# Mutating a minibinder against a C-type lectin domain

The target, a C-type lectin domain-containing protein from Hyloidea: MVAHTRFKGVEGRGKRICTPCPVGWKMVGSSCYFVSNEDVSWDLARDECYKMNSILVMVKDKTESDNLKTLFTKNKRYWIGLRRDPSEIHIWKWLDGTQMTFSNWAVNEPNNDSGREHCGETISGPWNDRNCGDKLFYICRKIKTC

The starting binder, a 65-residue minibinder: QSPEDDFDELLLRFIQRYLAYRRRRRRRRRRRGGRRRSSRDDYDDDDAFEDLLAELRRALREHQQ

Folding the sequences together gives this model.
Amino acid sequence: MVAHTRFKGVEGRGKRICTPCPVGWKMVGSSCYFVSNEDVSWDLARDECYKMNSILVMVKDKTESDNLKTLFTKNKRYWIGLRRDPSEIHIWKWLDGTQMTFSNWAVNEPNNDSGREHCGETISGPWNDRNCGDKLFYICRKIKTC
Amino acid sequence: QSPEDDFDELLLRFIQRYLAYRRRRRRRRRRRGGRRRSSRDDYDDDDAFEDLLAELRRALREHQQ
Repeated sequence: MVAHTRFKGVEGRGKRICTPCPVGWKMVGSSCYFVSNEDVSWDLARDECYKMNSILVMVKDKTESDNLKTLFTKNKRYWIGLRRDPSEIHIWKWLDGTQMTFSNWAVNEPNNDSGREHCGETISGPWNDRNCGDKLFYICRKIKTC
Repeated sequence: QSPEDDFDELLLRFIQRYLAYRRRRRRRRRRRGGRRRSSRDDYDDDDAFEDLLAELRRALREHQQ
């Protein structure tokens, strides 16, 4: 039996079984994550994830938060797929357009320190708001296509 | 049929449409001879993103119904 990266799960489990994680990606739980080795602005990070059929990670529950803990390098900051709603500054939304409900903000965050902190980052787990133009590393979650 | 798998398919469709739109806008800018950085092109890209995002949100609501 030859293993291929394209695995559809046609053996009675349906086509929901996606390919194994691409080379250079890490499997945590049932998901694949890419941790960048460059720092970039939030918008560029979003687009780079999109180019890889993936999305800046959305930390919608504790399970996703726990998955990410194994990926962090100490003292590195990572963009996540969280951004202030442009029309309602107190509302945060994920990149799929859903409003944030699970919260893992660090103590006293979000503080909008300069009035221009509209994007979400993580530092070893907790979140902080930050200027979207700053350059940070980023984490993508692979979108399953099966 | 996992709902998460269907959600991911909708999300991927949104992403591919956005990337295709971005490619078309870049081609148009080159054919017109370039010109602007913080111009109407930037506004058009933001509008297109928001339009596509609104479509995604609608599809997700309908999927959950």

Two binder helices face a site that includes the target's helical R46, D47, Y50 and K51, strand residues I55, R83 and R141, and loop residues N53, L95 to T98, I143 and K144. All structures and binding changes here come from computer prediction rather than experiment. Each variant is made from, and compared with, the best design so far, called the parent.

## 1. Binder position 15

What affinity change is expected from I to L at position 15? A large decrease. In helix 1, I15 rests against the target's Y50, whereas the leucine variant cannot be placed reliably on the target. Both side chains are hydrophobic and equal in size, so shape probably matters here.

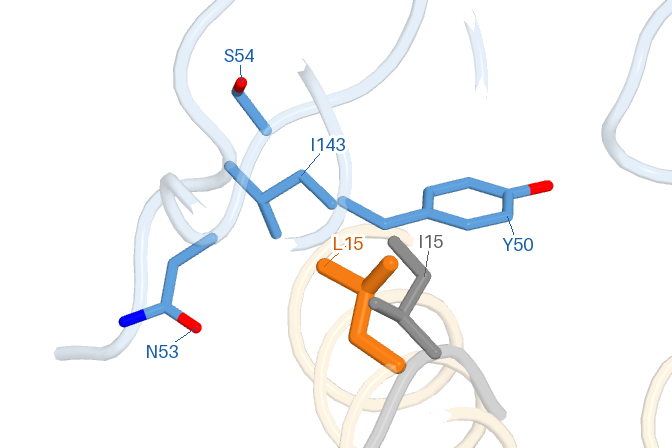
I to L at position 15, overlaid on the parent's pose near target Y50 and I143, with the old side chain gray, the new one orange and target residues blue. Only one of the repeated predictions is pictured each time, with dashes for its possible hydrogen bonds; a bond that most other predictions lack is treated as absent in the text.

## 2. Binder position 19

Does E in place of L at position 19 weaken or strengthen the predicted grip? It weakens it greatly. L19, in helix 1, lies against target Y50 and K51, and with glutamate the binding mode becomes uncertain. Although glutamate could pair with lysine, this spot seems to need nonpolar contact.

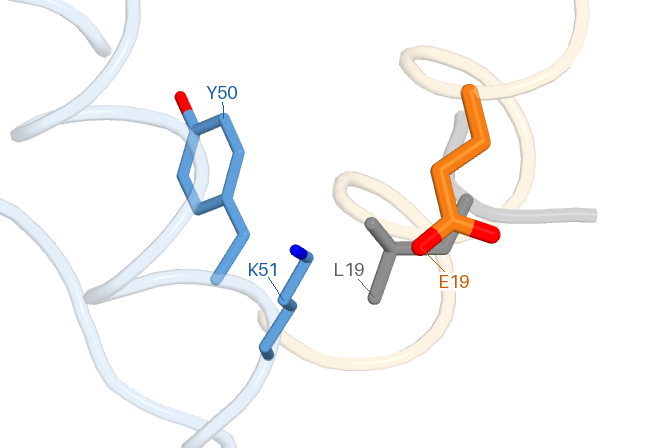
L to E at position 19, beside target Y50 and K51.

## 3. Binder position 12

Is L to Q at position 12 predicted to improve on the parent? No, it is a large step backward. L12, also in helix 1, touches target N53, while the variant has no dependable placement. A polar amide is apparently a poor substitute for leucine's hydrocarbon surface.

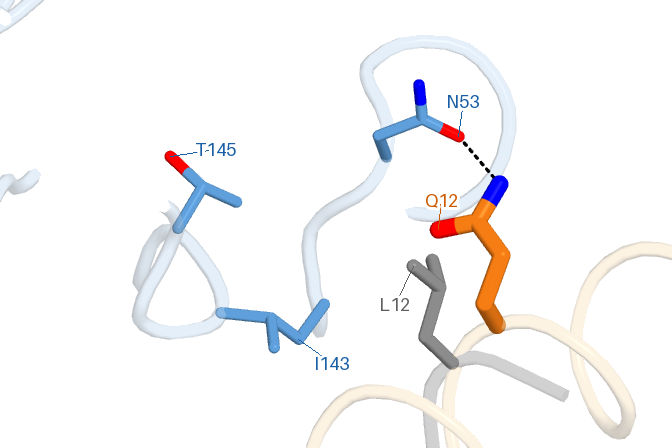
L to Q at position 12, near target N53, I143 and T145.

## 4. Binder position 42

What should happen to the modelled affinity with D to R at position 42? A large increase, and this variant becomes the parent. Neither residue at this helix 2 position keeps contact with the target. Elsewhere, binder F49 gains contact with target L95 and binder R57 leaves the like-charged target K93, though binder D46 approaches the like-charged target D43.

The contacts do not clearly explain the gain. Arginine may steady the helix by easing repulsion within its aspartate-rich stretch.

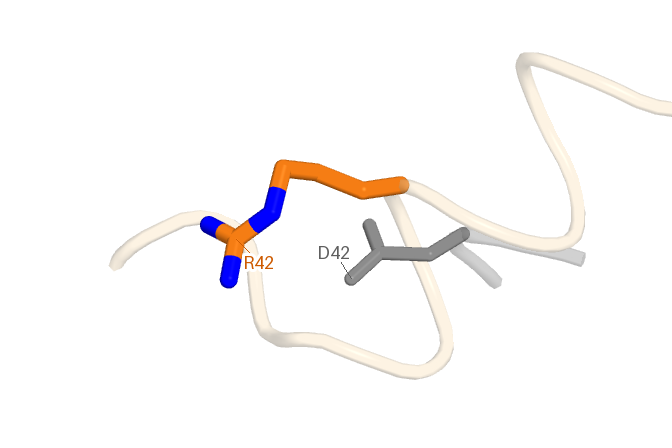
D to R at position 42, with no target residue close enough to draw.

## 5. Binder position 15

Is the grip expected to loosen or tighten with I to T at position 15? To loosen sharply. Isoleucine's contact with target Y50 gives way to an uncertain binding mode. Threonine keeps the branch next to the backbone but is smaller and polar. Together with the leucine result, this suggests that both shape and hydrophobic bulk matter.

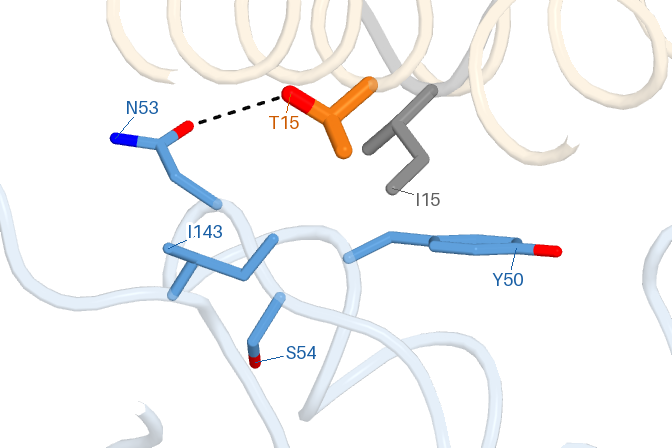
I to T at position 15, near target Y50, N53, S54 and I143.

## 6. Binder position 12

Does L to Q at position 12 come out ahead of the current parent in the prediction? No, far behind. Binder L12 now touches target I143 as well as N53, and glutamine again leaves the complex poorly defined. The preference for leucine holds in both backgrounds.

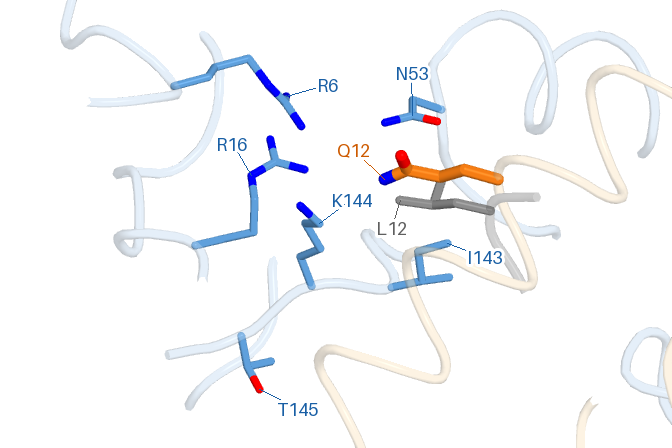
L to Q at position 12, among target residues including N53, I143 and K144.

## 7. Binder position 50

How does the computed affinity respond to E to D at position 50? It falls steeply. In the parent, E50 in helix 2 forms a salt bridge with target R83, but aspartate makes no lasting target contact. It has the same charge and is one carbon shorter, so it probably lacks the reach.

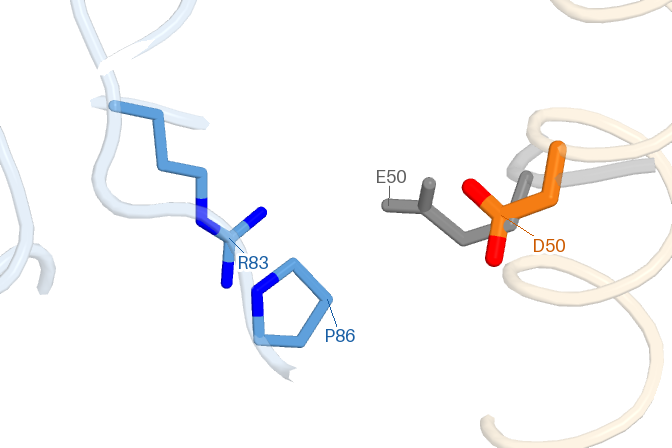
E to D at position 50, near target R83 and P86.

## 8. Binder position 49

Does F to H at position 49 weaken or strengthen the modelled hold? Neither: it is essentially unchanged, and the parent stays. F49, in helix 2, nestles against target R46, Y50 and L95. Histidine keeps the first two and hydrogen-bonds to that tyrosine. Binder L12 loses target I143, and binder E50 loses its bridge to target R83. The new bond may offset these losses.

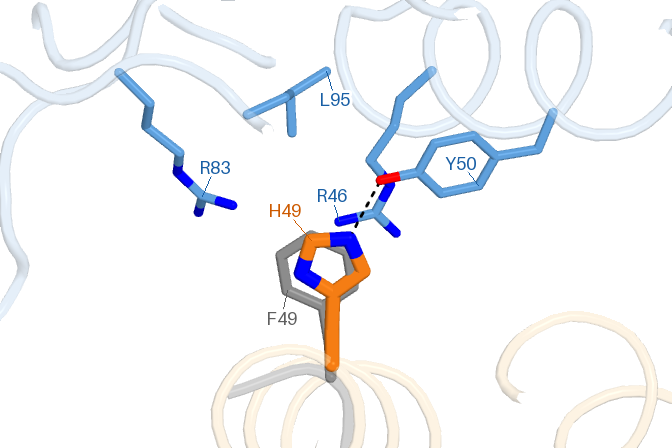
F to H at position 49, among target R46, Y50, R83 and L95.

## 9. Binder position 57

Is R to Y at position 57 a predicted improvement? No, a major setback. R57, in helix 2, lies against target G97, whereas the tyrosine variant has no trustworthy placement. A rigid ring may suit this loop less well than a flexible chain, though the contacts cannot establish that.

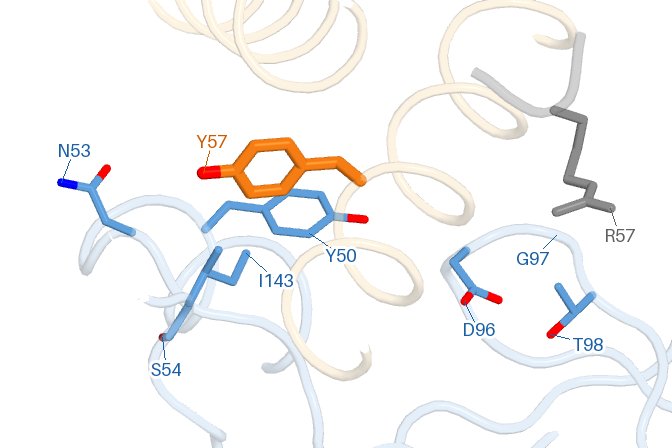
R to Y at position 57, overlaid on the parent's pose, with target residues including D96, G97 and T98.

## 10. Binder position 12

What affinity change is expected from L to S at position 12? A large decrease. Serine only grazes target N53 and I143, which leucine covers. Binder Q16 loses its hydrogen bond to target N53, and binder E50 its bridge to target R83. Binder D8 gains bonds to target R141 and the K144 backbone, without rescuing the variant. As with glutamine, lost hydrophobic surface is the likely cause.

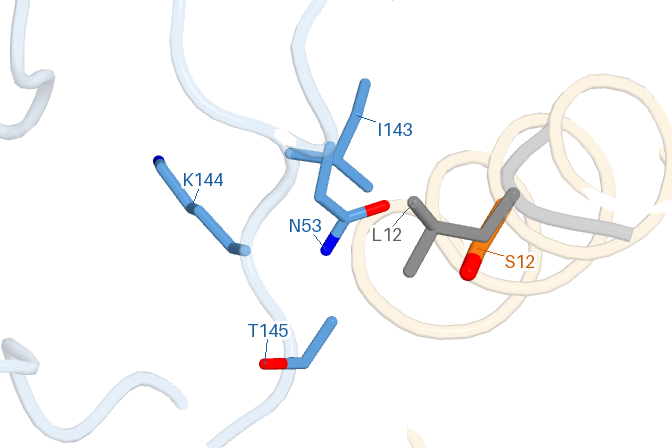
L to S at position 12, near target N53 and I143.

## 11. Binder position 50

Does E to V at position 50 loosen or tighten the predicted grip? It loosens it greatly. Short, uncharged valine cannot bridge to target R83 and makes no persistent target contact. Binder E9 gains a salt bridge with target K144, which appears insufficient, and binder R57 nears the like-charged target K93.

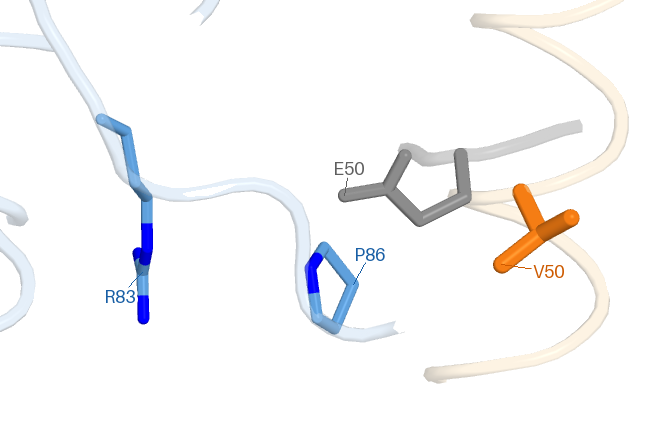
E to V at position 50, near target R83 and P86.

## 12. Binder position 50

Is E to M at position 50 expected to beat the parent? No, it falls far short. Methionine has roughly glutamate's length, yet the bridge to target R83 disappears with nothing in its place. Binder F49 also loses target L95, and binder R57 again nears target K93.

Taken with aspartate and valine, this suggests a need for both reach and negative charge. The bridge may not be everything, since variant 8 loses it at little predicted cost.

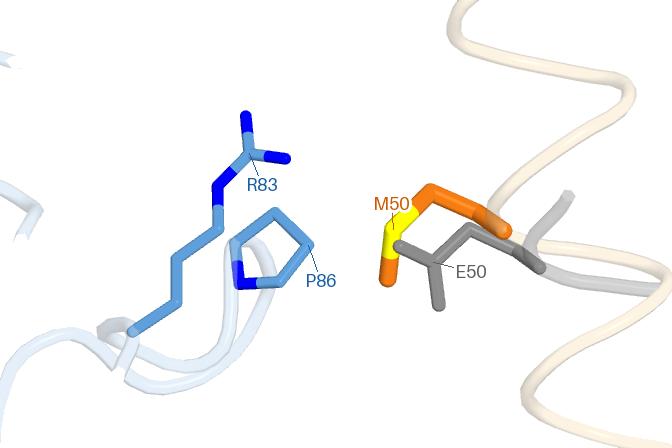
E to M at position 50, near target R83 and P86.

## 13. Binder position 16

What happens to the modelled affinity with Q to N at position 16? It decreases. Q16, in helix 1, hydrogen-bonds to target N53, which asparagine scarcely reaches. The same amide on a shorter chain seems unable to span the gap.

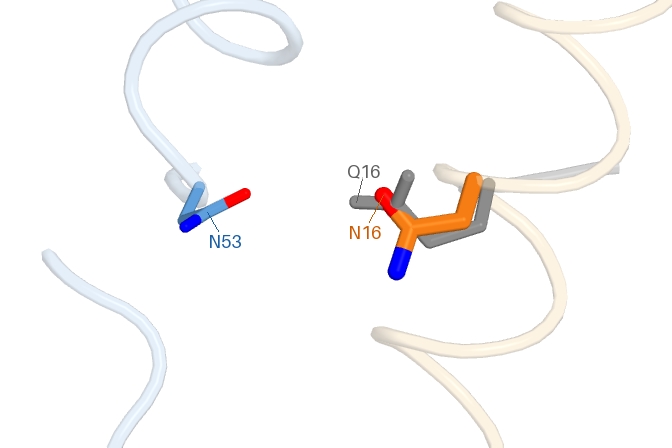
Q to N at position 16, beside target N53.

## 14. Binder position 7

Does F to H at position 7 weaken or strengthen the predicted hold? It strengthens it, and this variant becomes the parent, keeping R42. F7, in helix 1, leans on target D96. Histidine keeps that contact and adds a hydrogen bond, so a polar ring probably suits the carboxylate better. Binder D8 also gains a salt bridge to target R141 and a hydrogen bond to the target's K144 backbone.

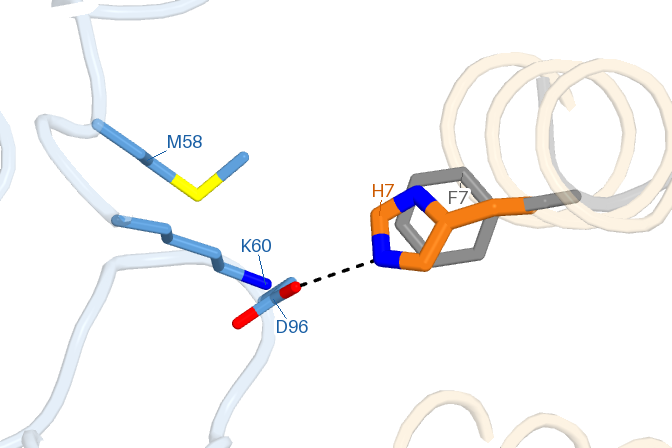
F to H at position 7, near target M58, K60 and D96.

## 15. Binder position 50

With H7 in place, is E to D at position 50 a predicted improvement? No, a step backward, though smaller than before. The salt bridge to target R83 again vanishes, and aspartate finds no other stable partner on the target, consistent with its shorter reach.

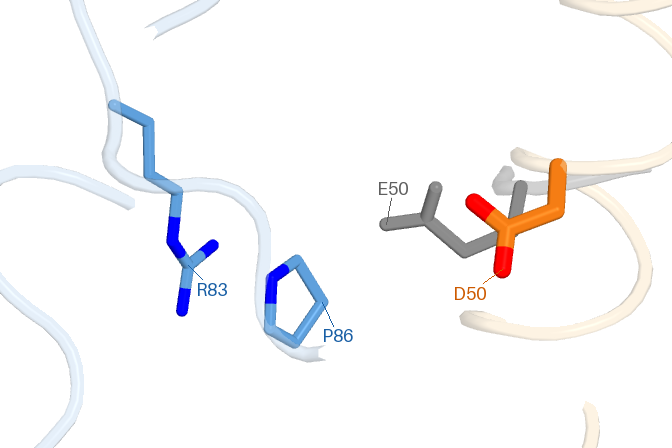
E to D at position 50, with target R83 and P86.

## 16. Binder position 53

What affinity change is computed for L to F at position 53? A large decrease. L53, in helix 2, sits against target D96 and G97, and phenylalanine adds target L95. Binder F14 gains target Y50, but binder L12 loses target I143, and binder R57 leaves target T98 and nears K93. The larger ring may shift the binder out of its preferred fit.

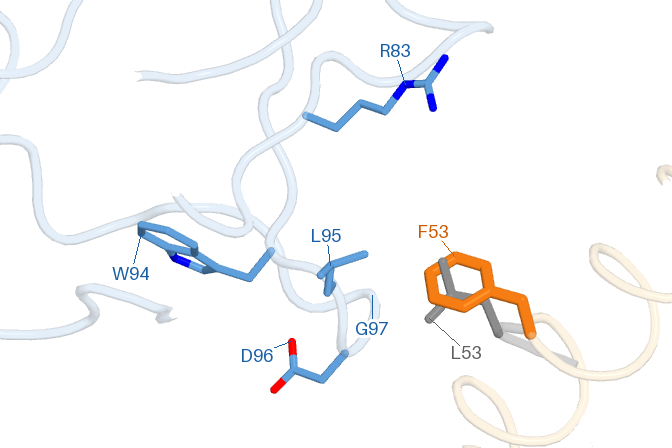
L to F at position 53, near target L95, D96 and G97.

## 17. Binder position 8

Is the grip expected to weaken or strengthen with D to E at position 8? To weaken. Glutamate keeps this helix 1 position's salt bridge to target R141, contact with I143 and hydrogen bond to the K144 backbone, and lies more closely against K144. Binder L12, however, loses target I143. The extra length may nudge the helix away, but the contacts explain little.

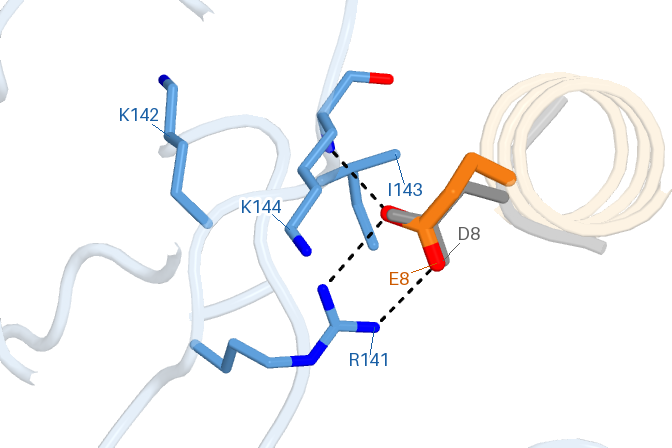
D to E at position 8, near target R141, I143 and K144.

## 18. Binder position 56

Is L to Y at position 56 predicted to improve on the parent? No, it does worse. Both residues touch target D96 from helix 2, but with tyrosine, binder H7 loses its hydrogen bond to D96 and binder D8 its bridge to target R141. The bulkier ring may crowd the spot where both helices meet this loop.

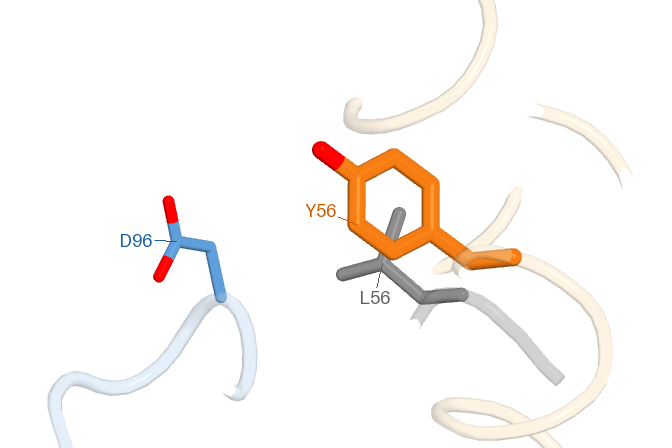
L to Y at position 56, beside target D96.

## The best design and what the target favors

The best design carries two mutations, D to R at position 42 and F to H at position 7. It is predicted to bind far better than the starting binder, with a confidently modelled interface.

Its sequence: QSPEDDHDELLLRFIQRYLAYRRRRRRRRRRRGGRRRSSRDRYDDDDAFEDLLAELRRALREHQQ

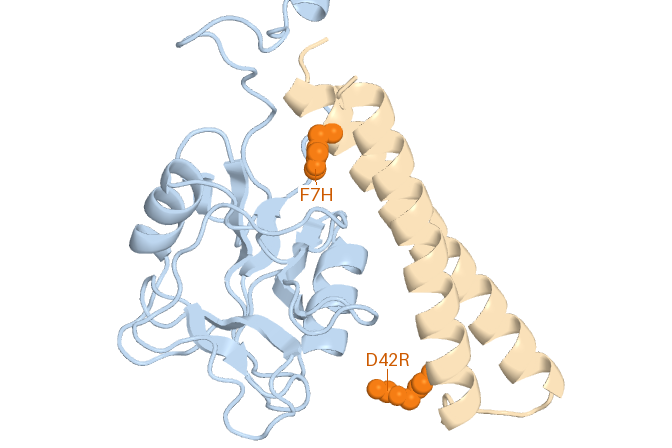
The final complex, with the target pale blue, the binder pale orange and the side chains that differ from the start as orange spheres.

The predictions favor a hydrophobic face on helix 1, with binder L12, I15 and L19 covering target N53, I143, Y50 and K51. Around it, they favor polar side chains of matching reach: binder H7 for target D96, D8 for R141 and the K144 backbone, and Q16 for N53.

On helix 2, they favor binder E50 opposite target R83, and L53, L56 and R57 along the target's D96 to T98 loop. Binder position 49 accepts phenylalanine or histidine, and position 42, away from the interface, favors arginine over aspartate.

They argue against polar residues at binder positions 12, 15 and 19, aromatic rings at 53, 56 and 57, and even modest changes of shape or length at 8, 15, 16 and 50.